# Antibody variants against ribosomal protein bS20

The target is bS20, a protein of the small ribosomal subunit, from Thermodesulfobacteriota. Its site is mostly helical and rich in lysines, with hydrophobic and acidic side chains among them.

Target sequence: MPQHKSAEKELRQSERRRLRNRTFKSRVKTEIKKFLSLLENNDLDAAERQLRVAQSLLQKGVSKGIFHKNKAGNKISELFSKLNQAKIKTSVQTVAEA

Starting antibody Fv: VH: QVQLQQSGPRLVRPSQTLSLTCAISGDSVSSSSVGWSWIRQSPSRGLEWLGRTLPFYGQDNKYAVSVESRITVNPDTSRNQFTLQLNSVTPEDTALYYCARAPSALYGGGYFDYWGQGTLVTVSS VL: QSALTQPASVSGSPGQSITISCTGTSSDIDDYDYVHWYQQHPDKAPKVLLYEDSKRPSGVSSRFSGSKSGNTASLTISGLQAEDQADYHCQSSLFSGIVVFGGGTKLTVL

The two are predicted to dock like this:
């Protein structure tokens, strides 16, 4: 009976961890999608602020053991590269229209 | 009405480079946030995404791990097309090759709303 | 590389409903996002049937519906018709942007 109750406790704890991790991953995806939407609308100031939010959450996920350090780092680098590409494109469009 | 028209050789020798072209009408290869992909199909592996270009954001190209050392996907804005180059082919690269468009592909690869007609490529001595 | 698992084949009689499953196994930052479904008749390119888990493009019958729970997406075809006999593929993207297809399901209408 004690081993049976200990196994039930470990199962409940594992389910809570799985739910928390899934909820956190979903939050990270949502914030990245917001960043990409801001880029599509050429709102680069808001996009940069949103990128910092996503970066913070990705780094927090590494700290919590939810994300592997190298994969999160690669994703952060990719998002900054997209922001830079958008800044270059918007500067070219502004000059052409001026 | 978007249309994708494929061209390229149907027979390639082992160790050579497979080169295919996908011509676009009704859209631009430079369209913002649109991904342009190559996908192949074989009886043994089913549908297999190979890679894509997303030119508006500095050619944000992504490739499948299985081919990333051998593949290049490039846009050609002057001809409104994009190409596949797959180096060092083997008979295992024999497949039906498709090009496809993914609208709004900035997050992930998106879904593929328009496909080319397919090109069966045989890699054989 | 992460994979999407589909049953190899499914069958049903005209008028019945059938469901095709698509299950992912990723547990890291490269979790799957939306699941999309394609119908492919013999000698034809795949055609998008459902996108973003459950949305239907214009011209796709309401007999086709989709849902997702956890890591499993489902395509349901109600009121089976002979023309529904085809291969069905699920597809998603990893968080990294890598695209993944399921192995495909052959639907036979008896």
């Amino acid at each position: 009976m004690p081993q049976h109750k200990s196994a039930e406790k470990e199962l409940r704890q594992s389910e809570r961890r799985r739910l928390r991790n899934r909820t956190f991953k979903s939050r990270v995806k949502t914030e990245i999608k917001k960043f990409l939407s801001l880029l599509e609308n050429n709102d680069l100031d808001a996009a940069e602020r949103q990128l910092r939010v996503a970066q913070s959450l990705l780094q927090k996920g590494v700290s919590k053991g939810i994300f592997h350090k190298n994969k999160a780092g690669n994703k952060i680098s990719e998002l900054f590269s997209k922001l830079n590409q958008a800044k270059i494109k918007t500067s070219v469009q502004t000059v052409a229209e001026a | 009405q978007v249309q994708l028209q494929q061209s390229g050789p149907r027979l390639v020798r082992p160790s050579q480079t497979l080169s295919l072209t996908c011509a676009i009408s009704g859209d631009s290869v430079s369209s913002s946030s649109v991904g342009w992909s190559w996908i192949r199909q074989s009886p043994s592996r089913g549908l297999e995404w190979l890679g894509r270009t997303l030119p508006f954001y500095g050619q944000d190209n992504k490739y499948a791990v299985s081919v990333e050392s051998r593949i290049t996907v490039n846009p050609d804005t002057s001809r409104n097309q994009f190409t596949l180059q797959l180096n060092s082919v083997t008979p295992e690269d024999t497949a039906l090759y498709y090009c496809a468009r993914a609208p709004s592909a900035l997050y992930g690869g998106g879904y593929f709303d328009y496909w080319g007609q397919g090109t069966l490529v045989t890699v054989s001595s | 590389q992460s994979a999407l698992t589909q049953p190899a084949s499914v069958s049903g009689s005209p008028g019945q409903s059938i469901t095709i499953s698509c299950t992912g196994t990723s547990s890291d930052i490269d979790d799957y996002d939306y699941v999309h479904w394609y119908q492919q008749h013999p000698d034809k390119a795949p055609k998008v049937l459902l996108y973003e888990d459950s949305k239907r493009p214009s011209g796709v019958s309401s007999r086709f519906s989709g849902s997702k729970s956890g890591n499993t997406a489902s395509l349901t075809i109600s009121g089976l018709q002979a023309e529904d006999q085809a291969d069905y593929h699920c597809q998603s993207s990893l968080f990294s942007g890598i695209v993944v297809f399921g192995g495909g399901t052959k639907l036979t209408v008896l």

Numbering runs sequentially along each chain. Antibody residues are marked heavy or light, and unmarked residues belong to the target. Each variant is built on the template, the best design so far. Every structure and every effect on binding is a computed judgment, not a measurement.

## 1. Light F95I

Problem: Light Phe95, in CDR-L3, rests against target Leu58 and Lys75 and makes a backbone hydrogen bond to Lys75. In the model, does F95I tighten or loosen the complex?

Solution: It loosens the modelled complex, so the template stays. No reliable pose emerges, but isoleucine may lack the ring's reach.

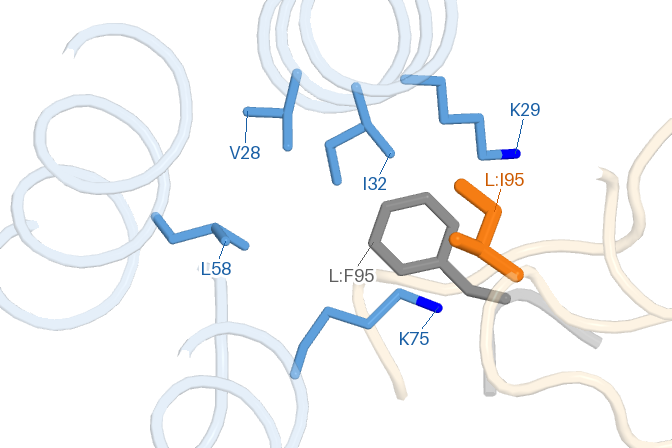
Light F95I laid onto the template's pose, with the old side chain gray, the new one orange and target residues, including Leu58 and Lys75, blue. The close-ups each come from a single predicted structure, whose polar contacts are dashed; only those that persist from model to model count as bonds in the text.

## 2. Light I29D

Problem: Light Ile29, in CDR-L1, has no stable target contact. What is the expected binding outcome of I29D?

Solution: Probably improved binding, and the swap is carried forward. Light Asp29 grazes Lys25, while heavy Tyr57 shifts from Ala86 to Lys82. A polar residue may suit this lysine-rich edge better than a hydrophobic one.

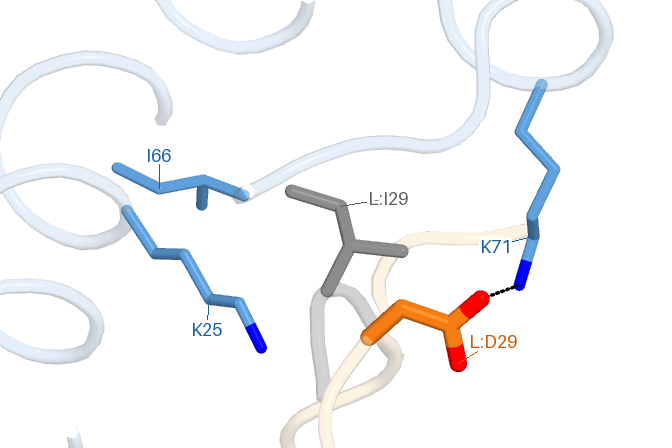
Light I29D near Lys25, Ile66 and Lys71, with the old binder laid onto the new pose.

## 3. Heavy Y57H and L106I, light D29R

Problem: Heavy Tyr57 (CDR-H2) lies against Leu39 and Lys82, heavy Leu106 (CDR-H3) meets Leu36 and Lys82, and light Asp29 grazes Lys25. Are these three swaps harmful or helpful?

Solution: Harmful, the prediction suggests, and none is kept. The pose is uncertain. Arginine near lysines may be unfavorable, but no single swap can be blamed.

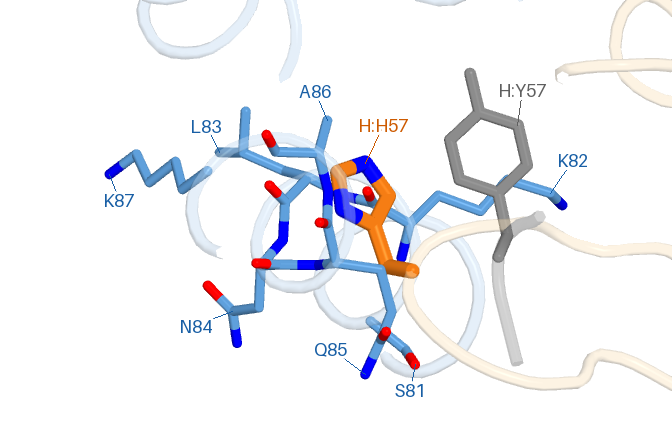
Heavy Y57H laid onto the template's pose, near Lys82, Gln85 and Ala86.

## 4. Heavy P55Y

Problem: Heavy Pro55, in CDR-H2, makes no lasting target contact. What is the net effect of P55Y?

Solution: A large net gain in predicted binding, making this the template. Heavy Tyr55 hydrogen-bonds to Lys89. Heavy Phe56 moves from Lys89 to Leu39 and Glu40, and heavy Tyr57 leaves Lys82 and bonds to the Leu39 backbone. Both the new bond and a loop freed from proline's constraint may contribute.

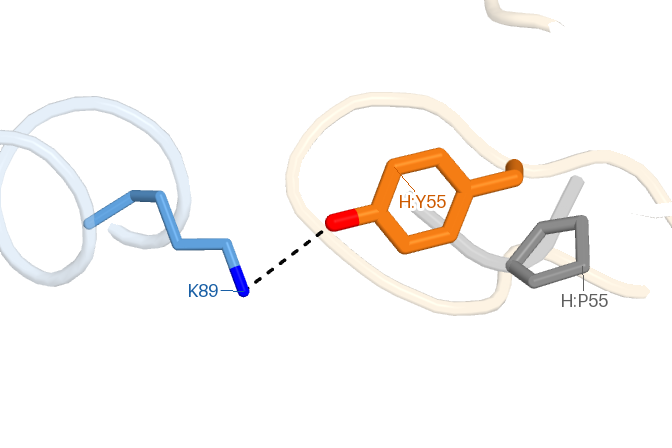
Heavy P55Y beside Lys89.

## 5. Heavy L106R

Problem: Heavy Leu106 now sits against Leu36 and Glu40. Is the L106R variant better, worse or tied?

Solution: Far worse in the model, so leucine stays. Arginine keeps both contacts and adds a salt bridge to Glu40. Light Asp31 gains a backbone hydrogen bond to Lys29, while light Asp28 loses its own to Lys25. These contacts hardly explain the drop, though placing a charge against hydrophobic Leu36 may be costly.

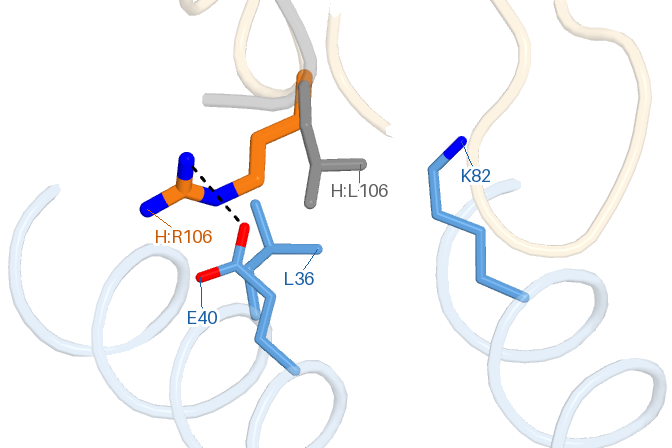
Heavy L106R among Leu36, Glu40 and Lys82.

## 6. Light D28N, D31E and F95Y

Problem: In CDR-L1, light Asp28 makes a backbone hydrogen bond to Lys25, and light Asp31 touches Lys25 and pairs with Lys29. Light Phe95 covers Leu58 and Lys75. Do these swaps tighten or loosen the complex?

Solution: They loosen the modelled complex greatly and are dropped. Light Asn28 only brushes Lys71, and light Glu31 pairs with Arg22 instead. Light Tyr95 keeps the backbone bond to Lys75 but lies against Lys29. Leaving Leu58 and rearranging the charge pairs could both matter.

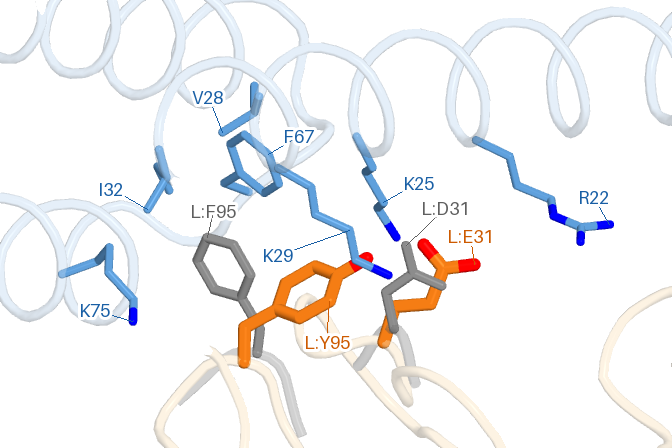
Light F95Y and D31E near Arg22, Lys25, Lys29 and Lys75.

## 7. Heavy Y57Q

Problem: Heavy Tyr57 contacts Leu39, Gln85, Ala86 and Lys89, and hydrogen-bonds to Asn42 and the Leu39 backbone. What is the expected outcome of Y57Q?

Solution: Probably diminished binding, so the template stands. Glutamine retains only the backbone bond and the Ala86 contact, suggesting that the ring's breadth matters. Elsewhere, heavy Phe56 gains Leu36 and light Phe95 gains Phe67, but heavy Ser33 loses its bond to Glu40 and heavy Tyr107 leaves Leu36.

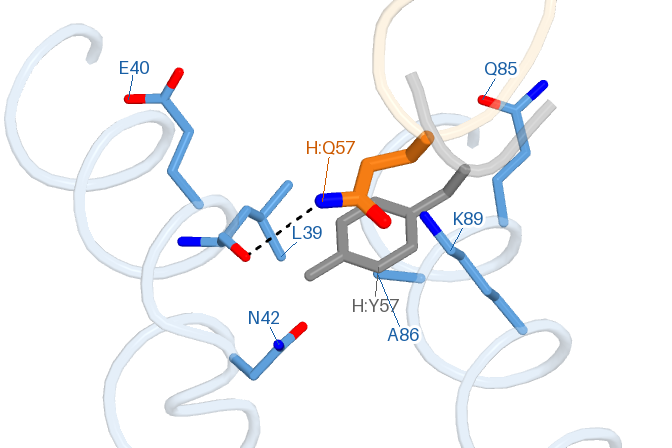
Heavy Y57Q among Leu39, Asn42, Gln85, Ala86 and Lys89.

## 8. Heavy F56R

Problem: Heavy Phe56, in CDR-H2, presses against Leu39, Glu40 and Lys82. Is F56R harmful or helpful?

Solution: Very harmful, by prediction, and it is not kept. The variant cannot be placed reliably. A positive side chain plausibly fits poorly between a leucine and a lysine, even with Glu40 nearby.

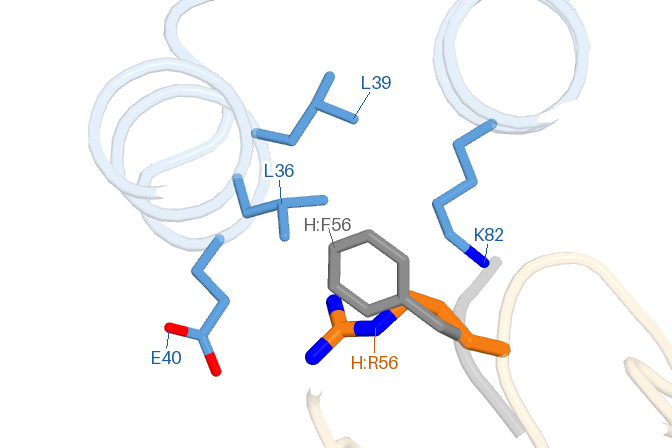
Heavy F56R laid onto the template's pose, near Leu36, Leu39, Glu40 and Lys82.

## 9. Light D29N

Problem: Light Asp29 skims Lys25, Ile66, His68 and Lys71. What is the net effect of D29N?

Solution: Essentially none on predicted binding, so aspartate stays. Asparagine brushes only Lys71, and light Asp28 loses its backbone bond to Lys25. Negative charge appears dispensable here, so the benefit of light I29D may come from polarity or from removing isoleucine.

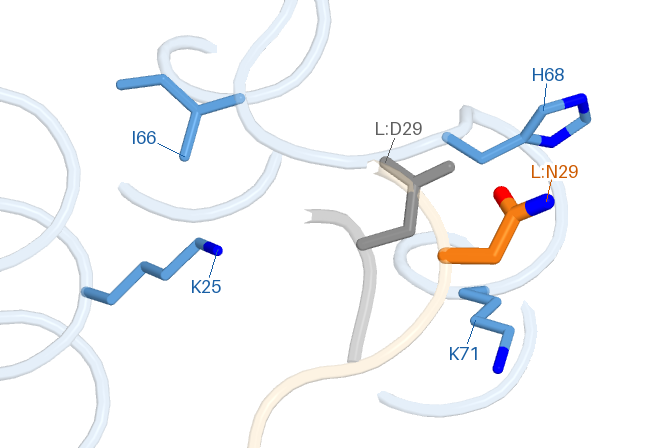
Light D29N near Lys25, Ile66, His68 and Lys71.

## 10. Heavy Y57K

Problem: Heavy Tyr57 spans from Leu39 and Asn42 to Gln85, Ala86 and Lys89. Is Y57K better, worse or tied?

Solution: Worse in the model, and tyrosine stays. Lysine preserves both hydrogen bonds and still meets Gln85 and Ala86, but packing against Leu39 and Lys89 disappears, as does the bond from heavy Ser33 to Glu40. A flexible chain seemingly cannot replace the ring's surface.

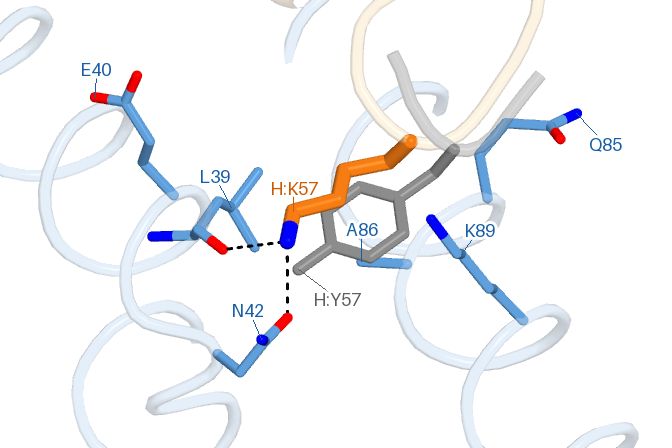
Heavy Y57K among Leu39, Asn42, Gln85, Ala86 and Lys89.

## 11. Heavy F56N and Y107V, light D31S

Problem: Heavy Phe56 contacts Leu39, Glu40 and Lys82, and heavy Tyr107 (CDR-H3) lies along Lys33 and Leu36. Light Asp31 touches Lys25 and pairs with Lys29. Do these swaps tighten or loosen the complex?

Solution: They loosen the modelled complex greatly and are discarded. There is no dependable pose. Losing two rings and a salt bridge is a likely cause, though their shares are unknown.

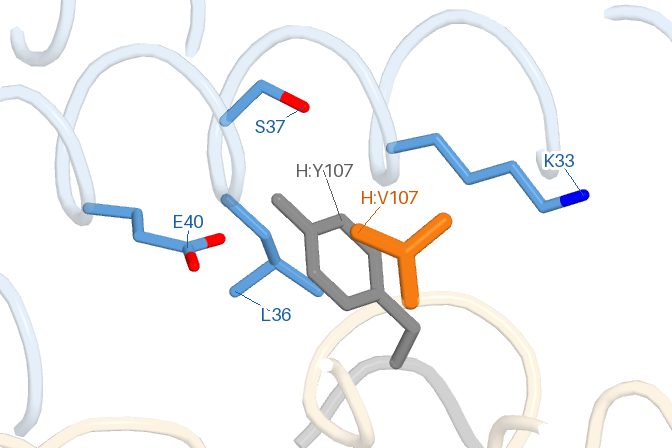
Heavy Y107V near Lys33, Leu36, Ser37 and Glu40.

## 12. Heavy A102I

Problem: Heavy Ala102, in CDR-H3, has no consistent target contact. What is the expected outcome of A102I?

Solution: Probably unchanged binding, and alanine stays. Isoleucine makes no stable contact either, so its extra bulk presumably adds nothing to the interface.

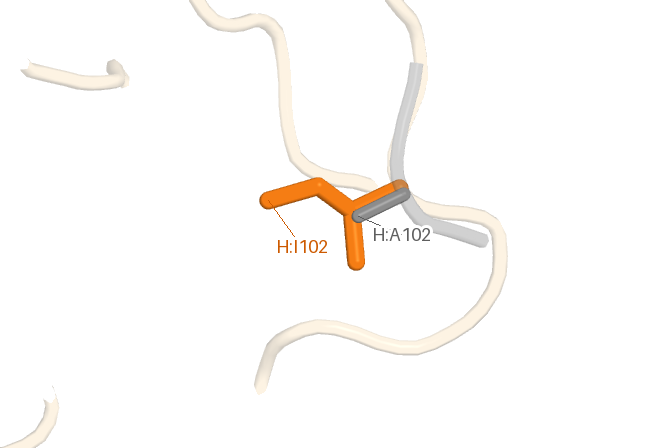
Heavy A102I, with no target residue close enough to draw.

## 13. Heavy S33R and D60R, light D30R

Problem: Heavy Ser33 (CDR-H1) hydrogen-bonds to Glu40. Heavy Asp60 (CDR-H2) forms a salt bridge with Lys82 close to like-charged Glu78, and light Asp30 (CDR-L1) pairs with Lys71. Are three arginines harmful or helpful here?

Solution: Very harmful, the model suggests, and the template stands. No trustworthy pose results. Together the swaps remove two acidic partners and add bulky positive groups, which the target's lysines probably repel.

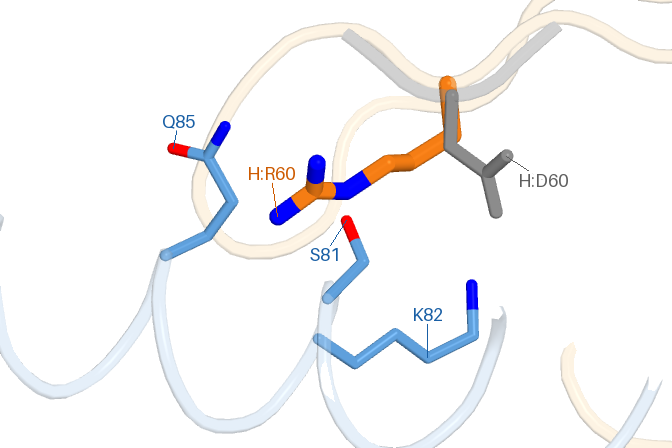
Heavy D60R laid onto the template's pose, near Ser81, Lys82 and Gln85.

## 14. Heavy Y57H

Problem: Heavy Tyr57 bonds to Asn42 and the Leu39 backbone while touching Leu39, Gln85, Ala86 and Lys89. What is the net effect of Y57H alone?

Solution: A net loss in predicted binding, so it is not kept. Histidine touches Gln85 and Ala86 but makes neither hydrogen bond, and light Asp28 loses its backbone bond to Lys25. The smaller ring seems unable to span the site.

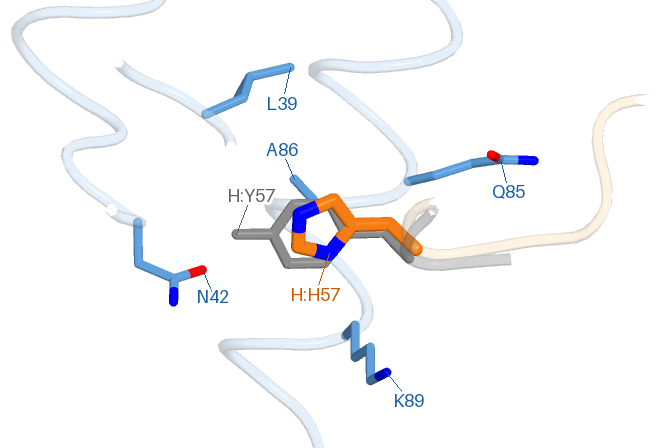
Heavy Y57H among Leu39, Asn42, Gln85, Ala86 and Lys89.

## 15. Heavy Y55L, light F95A and S96G

Problem: Heavy Tyr55 bonds to Lys89, light Phe95 engages Leu58 and Lys75, and neighboring light Ser96 skims Lys75 and Glu78. Is this variant better, worse or tied?

Solution: Far worse by prediction, and it is dropped. None of the new residues holds a target contact, although heavy Tyr107 gains Ser37. The shorter side chains probably fall out of reach, but their effects cannot be separated.

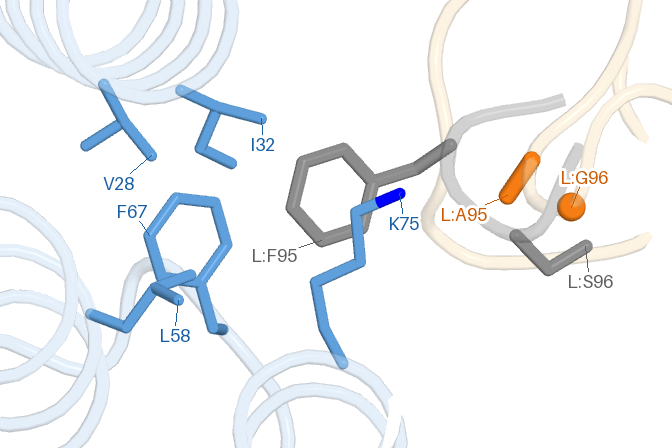
Light F95A and S96G near Ile32, Leu58, Phe67 and Lys75.

## 16. Heavy F112I, light Y34E and G97S

Problem: Heavy Phe112 (CDR-H3) and light Gly97 (CDR-L3) lack stable target contacts, and light Tyr34 (CDR-L1) grazes Lys33. Do these swaps tighten or loosen the complex?

Solution: They tighten the modelled complex, and all three enter the template. Light Glu34 forms a salt bridge with Lys33, light Ser97 brushes Lys75, and heavy Tyr107 gains Ser37. Heavy Ile112 makes no lasting contact. The salt bridge is a plausible contributor, but no variant isolates it.

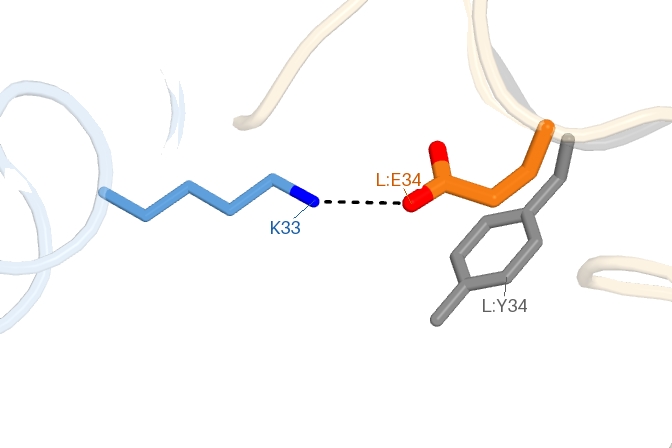
Light Y34E beside Lys33.

## 17. Heavy Q59W

Problem: Heavy Gln59, in CDR-H2, has no regular contact with the target. What is the expected outcome of Q59W?

Solution: Probably unchanged binding, so glutamine stays. Tryptophan only grazes Gln85, likely burying too little surface to matter.

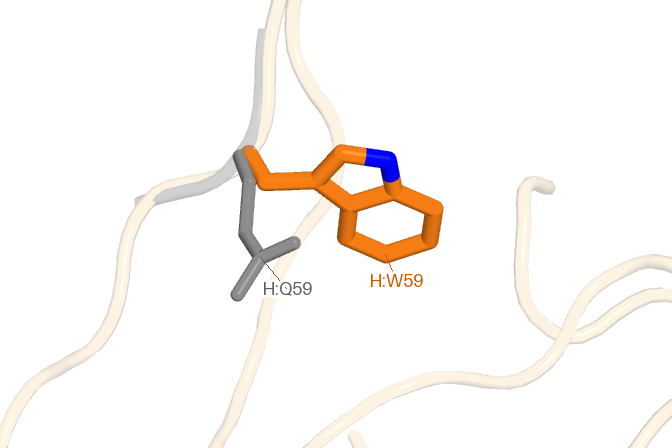
Heavy Q59W, with no target residue near enough to show.

## The final design

The best design is variant 16, predicted to bind far better than the start. It carries heavy P55Y and F112I with light I29D, Y34E and G97S.

Final sequence: VH: QVQLQQSGPRLVRPSQTLSLTCAISGDSVSSSSVGWSWIRQSPSRGLEWLGRTLYFYGQDNKYAVSVESRITVNPDTSRNQFTLQLNSVTPEDTALYYCARAPSALYGGGYIDYWGQGTLVTVSS VL: QSALTQPASVSGSPGQSITISCTGTSSDDDDYDEVHWYQQHPDKAPKVLLYEDSKRPSGVSSRFSGSKSGNTASLTISGLQAEDQADYHCQSSLFSSIVVFGGGTKLTVL

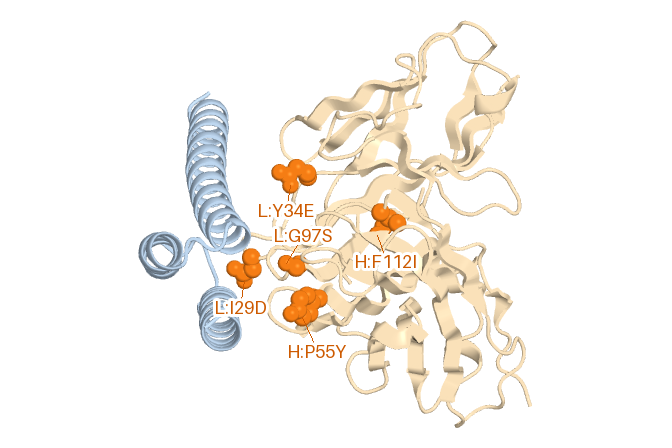
The whole final complex, with the target pale blue, the binder pale orange and side chains that differ from the start as orange spheres.

## What this target wants

The predictions favor an aromatic and hydrophobic core. In CDR-H2, heavy Tyr55 bonds to Lys89, heavy Phe56 covers Leu39 and Glu40, and heavy Tyr57 combines broad packing with hydrogen bonds. Heavy Leu106 and heavy Tyr107 cover Leu36, while light Phe95 meets Ile32, Leu58 and Lys75.

Around that core, they favor acidic residues facing lysines: light Asp31 by Lys25, light Asp33 with Lys29, light Glu34 with Lys33 and heavy Asp60 with Lys82. Heavy Ser33 and heavy Lys62 engage Glu40 and Glu78, respectively. Light position 29 accepts aspartate or asparagine.

The predictions argue against replacing the interface rings with smaller or charged side chains, and against arginine at heavy positions 56 and 106, even when it makes a salt bridge. Adding several positive charges together also fares poorly, and extra bulk at heavy positions 59 and 102 brings no computed gain.